Scientist: A tryptophan stands out on the beta sheet of our target, bacterial small ribosomal subunit protein bS6. The binder is a nanobody, and both chains are numbered sequentially, with no antibody numbering scheme.

The target is: MNTYETVLIASSKLADNSVLDLQKKIETVLNKHQGKITQWDDWGNRKLSYKIKKENTGHYVCMNYTASPTVIRELEQSLKFNDDILKYLTIRLKGEKQ

The starting binder is: QVQLVESGGGSVQAGGSLRLSCAASGNISSINVMGWFRQGPGKEREGVASIHLELGLIYYTDSVKGRFTISQDNAKNTIYLQMNSLKPEDTAMYFCAGARRFRPGLLPAGAVDYWGRGTQVTVSS

Computed backbone of the complex, before any changes:
């Protein structure tokens, strides 16, 4: 089990309940594989410095979570194929040698 | 490890322009936020501008909005600070900074993982 941080940029056109649904889907994937979300930071809508998928604004969420490396690939594939996700970026926090 | 090297400092008259560069080398894939700080004589180091390299967020301190522009090149291992309409109060040592973790807003000094050595900017009246 490793600790990760992922920033999601979702379409700013999503309703708030759609963001909650996204959180629940991610929790389900993680919990199925003995991971969990440890922090969910909703940064709200932010103006982008450049367009992503023709949008100038994105809804930013930063989450911290525990997962196995295998679950990370599954999670990121689900984000990649979600039309409401403009971009995502994941970093590993713990267990990493310097 | 990451090494940050600033360049482009110098002396200029008020109203002039300078462009700072910061080149990153080493394990640069671990850097997600870069920015510029400055420290004037007898003052604390303050954040000036920051850019999220992949995520497209840019922030400025209020005193430089509209005058300074932070940017990155296509390779994302170099950032720039274009400083226009310079004032004597902009005189400072300017430091490049890098951070691993994401956060909203201007990069605070406590969140910086890597510092450059600094480059001097002097603006005469």
């Amino acid at each position: 089990m490793n600790t990760y941080e992922t920033v999601l940029i979702a379409s700013s056109k999503l309703a708030d309940n759609s963001v909650l649904d996204l959180q629940k889907k991610i929790e389900t994937v993680l919990n199925k594989h003995q991971g969990k979300i440890t922090q969910w930071d909703d940064w709200g809508n932010r103006k982008l410095s450049y367009k992503i998928k023709k949008e100038n604004t994105g809804h930013y969420v930063c989450m911290n979570y525990t997962a196995s490396p295998t679950v990370i690939r599954e999670l990121e594939q689900s984000l990649k194929f979600n039309d409401d996700i403009l971009k995502y970026l994941t970093i590993r926090l713990k267990g990493e040698k310097q | 490890q990451v090494q940050l090297v600033e360049s482009g400092g110098g002396s200029v008259q008020a109203g002039g322009s300078l462009r700072l560069s910061c080149a990153a080398s080493g394990n640069i894939s671990s850097i997600n936020v870069m920015g510029w700080f400055r420290q004037g004589p007898g003052k604390e180091r303050e954040g000036v501008a920051s850019i999220h390299l992949e995520l497209g967020l840019i922030y400025y301190t209020d005193s430089v909005k509209g005058r300074f522009t932070i940017s990155q090149d296509n390779a994302k291992n170099t950032i720039y600070l274009q400083m226009n309409s310079l004032k004597p109060e902009d005189t400072a040592m300017y430091f490049c900074a890098g951070a691993r973790r994401f956060r909203p807003g201007l990069l605070p000094a406590g969140a910086v993982d890597y510092w450059g050595r600094g480059t001097q900017v002097t603006v005469s009246s």

Colleague: Every structure and outcome here is computed, and none is measured. That tryptophan, Trp43, meets binder His52 and Leu57 from CDR2 and Phe102 and Pro104 from CDR3. The target's strands also offer nonpolar Val7, Ile9, Leu89 and Ile91, and charged Glu5, Arg46 and Lys87.

Scientist: What would you anticipate from E54F+L55F+R103S in the binder?

Colleague: A predicted improvement, making this the current lead. In CDR2, Phe54 gives up a salt bridge to target Lys87 and a backbone hydrogen bond to Tyr50, but rests against Lys87 and Leu89. Phe55 trades a backbone hydrogen bond to target Tyr60 for contact with Ile9, Tyr60, Lys87 and Tyr88, keeping Val7 and Leu89. Binder position 103 only grazes Trp43 either way. Wider nonpolar coverage may help, though this round isolates no single replacement.

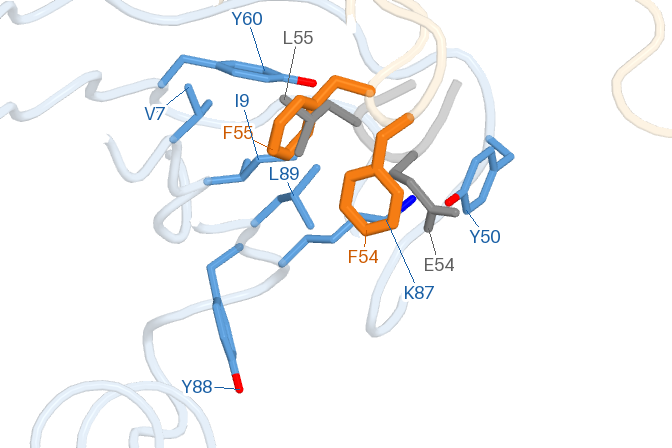
Binder L55F+E54F near target Val7, Tyr60, Lys87 and Leu89, with old side chains gray, new ones orange and target residues blue. Each close-up shows one of several predicted models, with close polar atoms joined by dashes; the text goes by what most predictions agree on, which may be fewer bonds.

Scientist: How would binding shift with F102W?

Colleague: It would likely weaken sharply. Binder Phe102 lies against target Glu5, Val7, Leu89 and Ile91, while the tryptophan variant has no reliable placement. The larger ring may not fit.

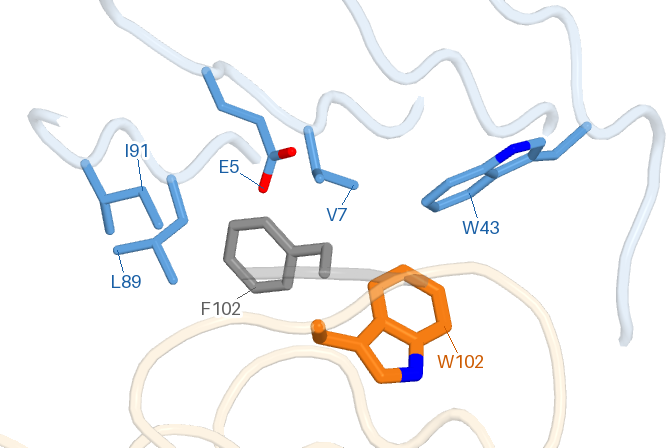
Binder F102W with target Glu5, Val7, Trp43, Leu89 and Ile91.

Scientist: Does F55V enhance binding?

Colleague: No, predicted binding falls steeply, and the complex becomes uncertain. Valine is probably too short to span the target patch from Val7 to Tyr60 that phenylalanine covers.

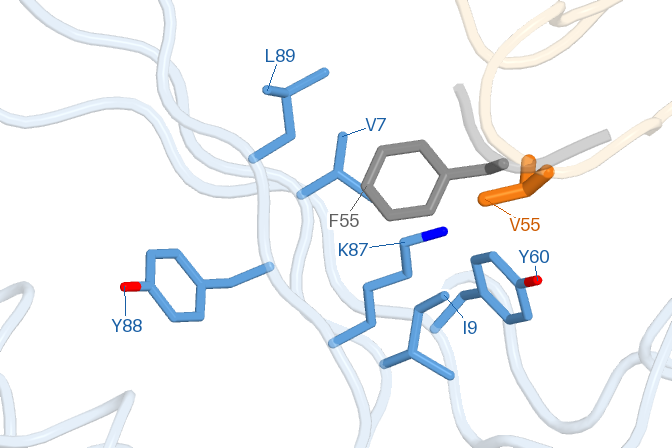
Binder F55V with target Val7, Ile9, Tyr60 and Leu89.

Scientist: What would you expect from F55W?

Colleague: A predicted decline, again without a trustworthy pose. Phenylalanine's patch may not accommodate the bulkier ring.

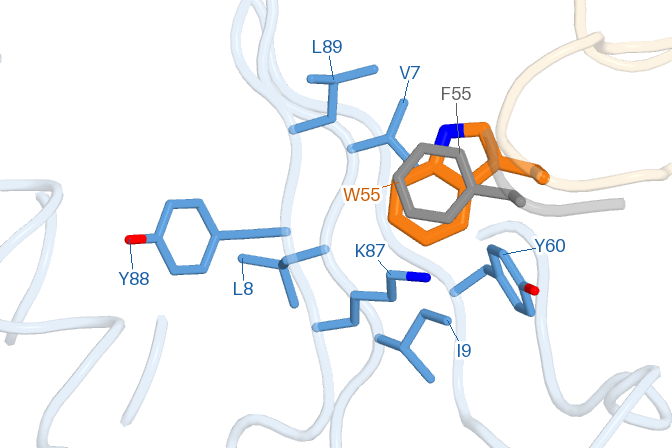
Binder F55W with target Val7, Ile9, Tyr60 and Leu89.

Scientist: How would binding respond to L57I?

Colleague: It would likely weaken. Binder Leu57 nestles against target Trp43, Arg46 and Tyr60. Branching nearer the backbone may spoil that fit, but the variant cannot be placed with confidence.

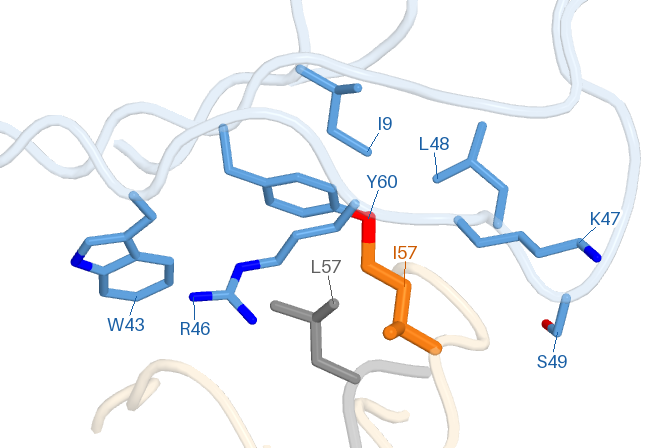
Binder L57I with target Trp43, Arg46 and Tyr60.

Scientist: Does H52I enhance binding?

Colleague: Yes, greatly in the prediction, and it joins the current lead. Both side chains contact target Trp43, and a hydrogen bond from binder Tyr59 to target Arg46 disappears, so the contacts alone don't explain the gain. A wholly nonpolar partner may suit the tryptophan better.

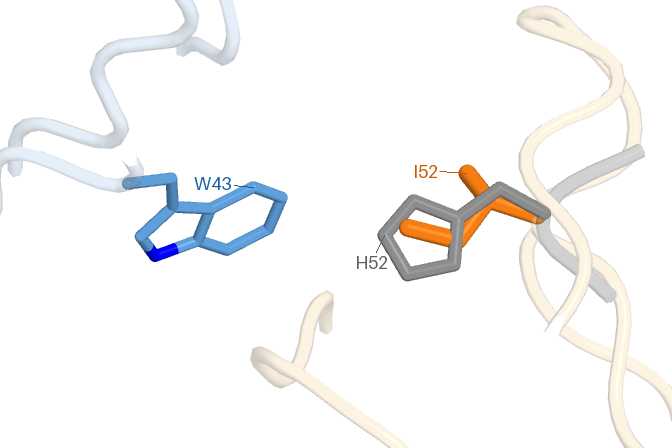
Binder H52I with target Trp43.

Scientist: What outcome would you anticipate for F55Y?

Colleague: A predicted decline. Tyrosine hydrogen-bonds to the backbone of target Val7 and Leu89 and keeps most ring contacts, but loses Tyr88. The new bonds may not repay the cost of stripping water from its hydroxyl.

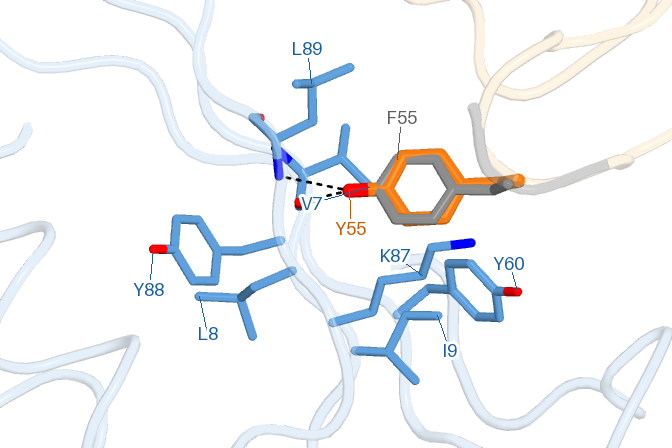
Binder F55Y with target Val7, Tyr88 and Leu89.

Scientist: How would R100H shift binding?

Colleague: It is predicted to strengthen, so the replacement is kept. In CDR3, arginine hardly reaches target Ile91, whereas histidine settles against it and hydrogen-bonds to the backbone of Arg92. The compact polar ring seems to serve both purposes.

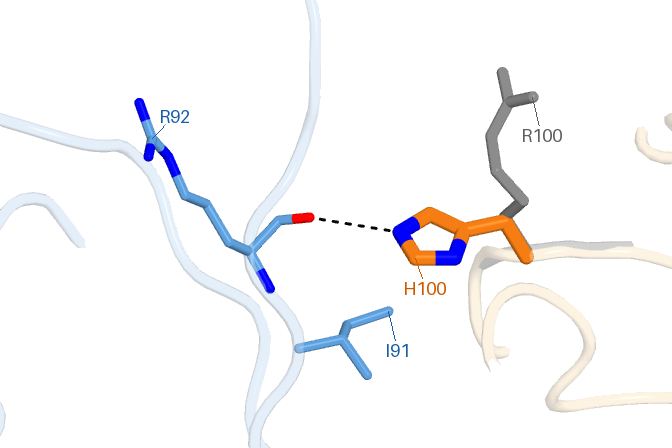
Binder R100H with target Ile91 and Arg92.

Scientist: Does F102L improve binding?

Colleague: No, modelled binding is much weaker. Leucine retains the backbone hydrogen bond to target Glu5 and touches Val7 and Ile91, but no longer lies against Glu5, Trp43 or Leu89. It probably lacks the reach.

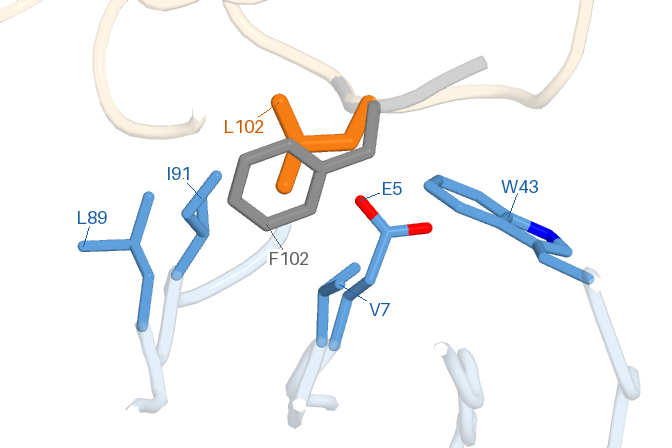
Binder F102L with target Glu5, Val7, Trp43, Leu89 and Ile91.

Scientist: What would you expect of H100I?

Colleague: A computed decline. Isoleucine only brushes target Ile91, and its side chain cannot hydrogen-bond to the Arg92 backbone. That supports the idea that histidine's shape and polarity matter.

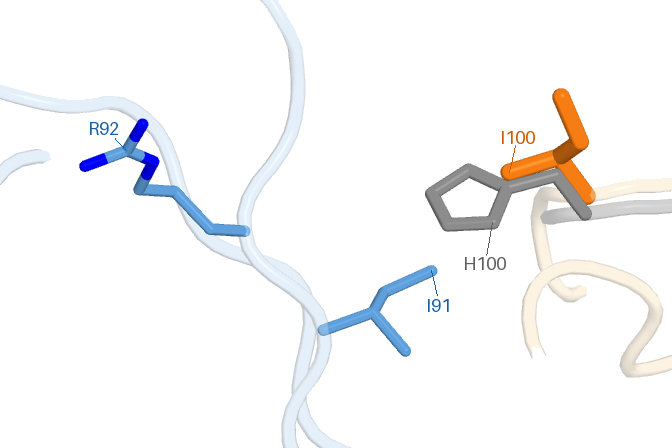
Binder H100I with target Ile91 and Arg92.

Scientist: How would binding change with I52M+F55D+R101K?

Colleague: It would likely weaken greatly. Met52 keeps target Trp43 and adds Tyr60. Asp55 hydrogen-bonds to target Ser49 and Tyr60 but leaves the nonpolar patch, where binder Phe54 picks up Val7 and Ile9. Lys101 touches target Glu5 but loses arginine's salt bridge to it and its contact with Leu93. Putting a charge at 55 is a plausible culprit, but the effects cannot be separated.

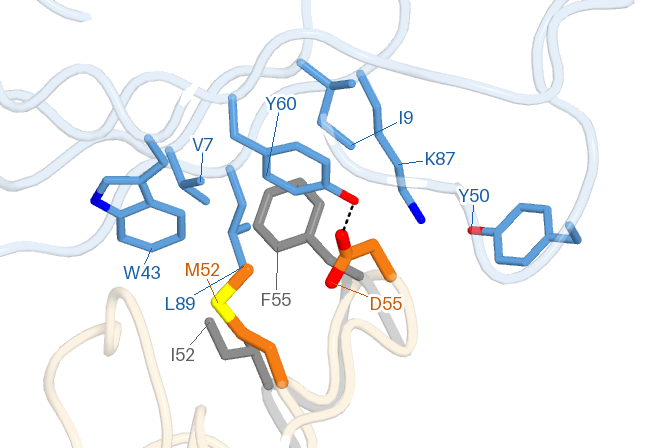
Binder F55D+I52M with target Val7, Ile9, Trp43 and Tyr60.

Scientist: Does L106P enhance binding?

Colleague: Yes, predicted binding improves, and this becomes the current lead. Neither residue at this CDR3 position touches the target consistently, and binder Tyr59 loses contact with target Arg46, so the contacts offer no explanation. Proline might steady the loop.

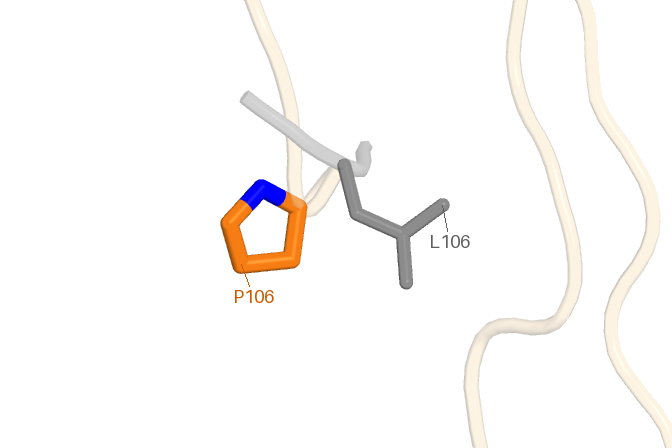
Binder L106P, with no target residue close enough to be drawn.

Scientist: What would you anticipate from F55I?

Colleague: A large predicted decline. Isoleucine keeps most of the patch but loses target Tyr60. Binder Gly56 gains a backbone hydrogen bond to target Ser49, and Phe102 reaches target Thr6 and Cys62, yet these apparently cannot make up for the flat ring.

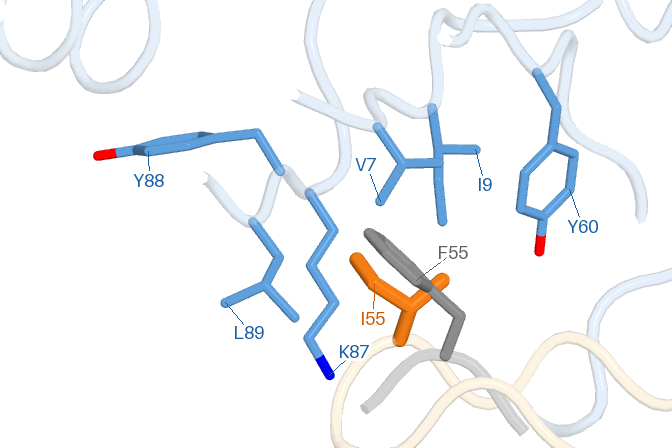
Binder F55I with target Val7, Ile9, Tyr60 and Leu89.

Scientist: How would binding shift with F55L?

Colleague: It would likely weaken considerably. Restoring leucine loses target Ile9, Tyr60 and Tyr88, although binder Phe54 and Gly56 gain backbone hydrogen bonds to target Tyr50 and Ser49. This isolates the value of Phe55 in the current lead.

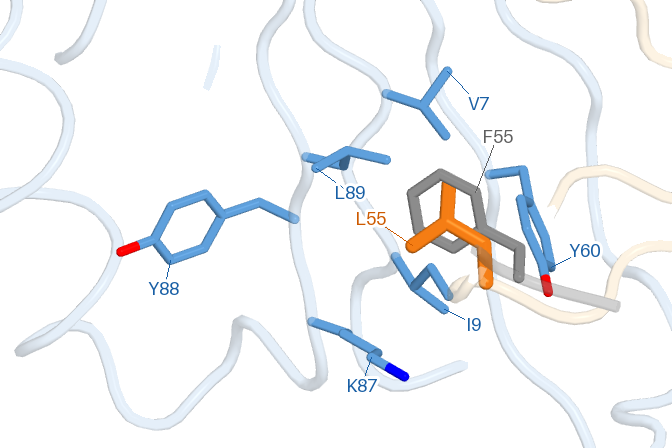
Binder F55L with target Ile9, Tyr60 and Tyr88.

Scientist: Does F102M enhance binding?

Colleague: No, predicted binding is essentially unaltered, so Phe102 stays. Methionine preserves the backbone hydrogen bond to target Glu5 and contacts with Val7, Leu89 and Ile91. Its flexible chain reaches Leu89, which may be why it is tolerated where leucine is not.

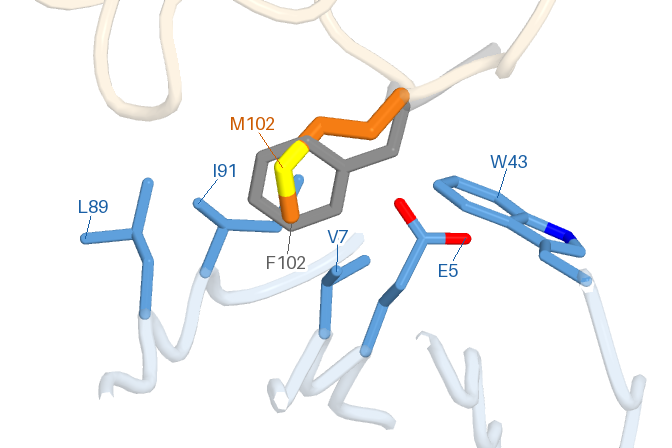
Binder F102M with target Glu5, Val7, Leu89 and Ile91.

Scientist: What would you expect from F55L+H100R+P104D?

Colleague: A steep predicted decline. Leu55 keeps most of the patch but meets target Tyr60 through a backbone hydrogen bond instead. Arg100 loses the bond to target Arg92 and most contact with Ile91. Asp104 stays against target Trp43 and adds a salt bridge to Arg46, while binder Gly56 bonds to target Ser49. Leu55 and Arg100 each fare worse in single comparisons, so Asp104's own effect is unknown.

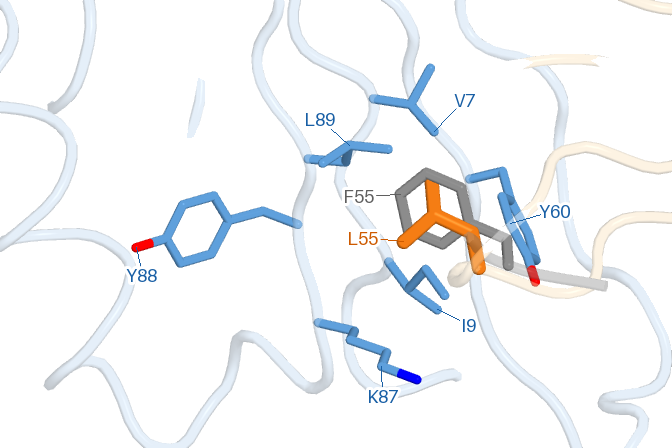
Binder F55L with target Val7, Ile9, Tyr60 and Leu89.

Scientist: Which design comes out best overall?

Colleague: The one carrying H52I+E54F+L55F+R100H+R103S+L106P. It is predicted to bind far better than the start, with a confidently modelled interface.

Its sequence is: QVQLVESGGGSVQAGGSLRLSCAASGNISSINVMGWFRQGPGKEREGVASIILFFGLIYYTDSVKGRFTISQDNAKNTIYLQMNSLKPEDTAMYFCAGAHRFSPGPLPAGAVDYWGRGTQVTVSS

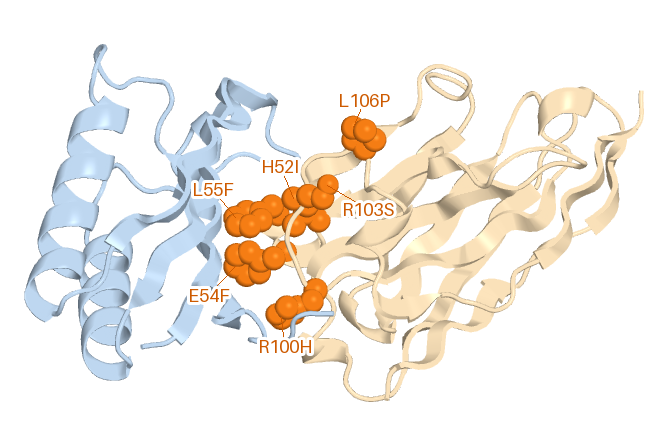
The whole final complex, with the target pale blue, the binder pale orange and side chains that differ from the start as orange spheres.

Scientist: So what does this target want from a binder?

Colleague: The predictions favor closely fitted nonpolar side chains across its strands. Binder position 55 wants phenylalanine, spanning target Val7, Ile9, Tyr60 and Lys87 through Leu89. Position 102 takes phenylalanine or methionine over target Val7, Leu89 and Ile91. Around target Trp43, the favored binder has Ile52, Leu57 and Pro104.

For polar contacts, it uses His100 against the backbone of target Arg92 and retains Arg101's salt bridge to target Glu5, though that bridge is never tested alone. Proline is favored at 106 despite making no steady contact.

The predictions argue against aliphatic residues, tyrosine, tryptophan and probably a charge at 55, leucine or tryptophan at 102, and isoleucine at 57 or 100. They also caution against trading a well-fitted ring for extra hydrogen bonds.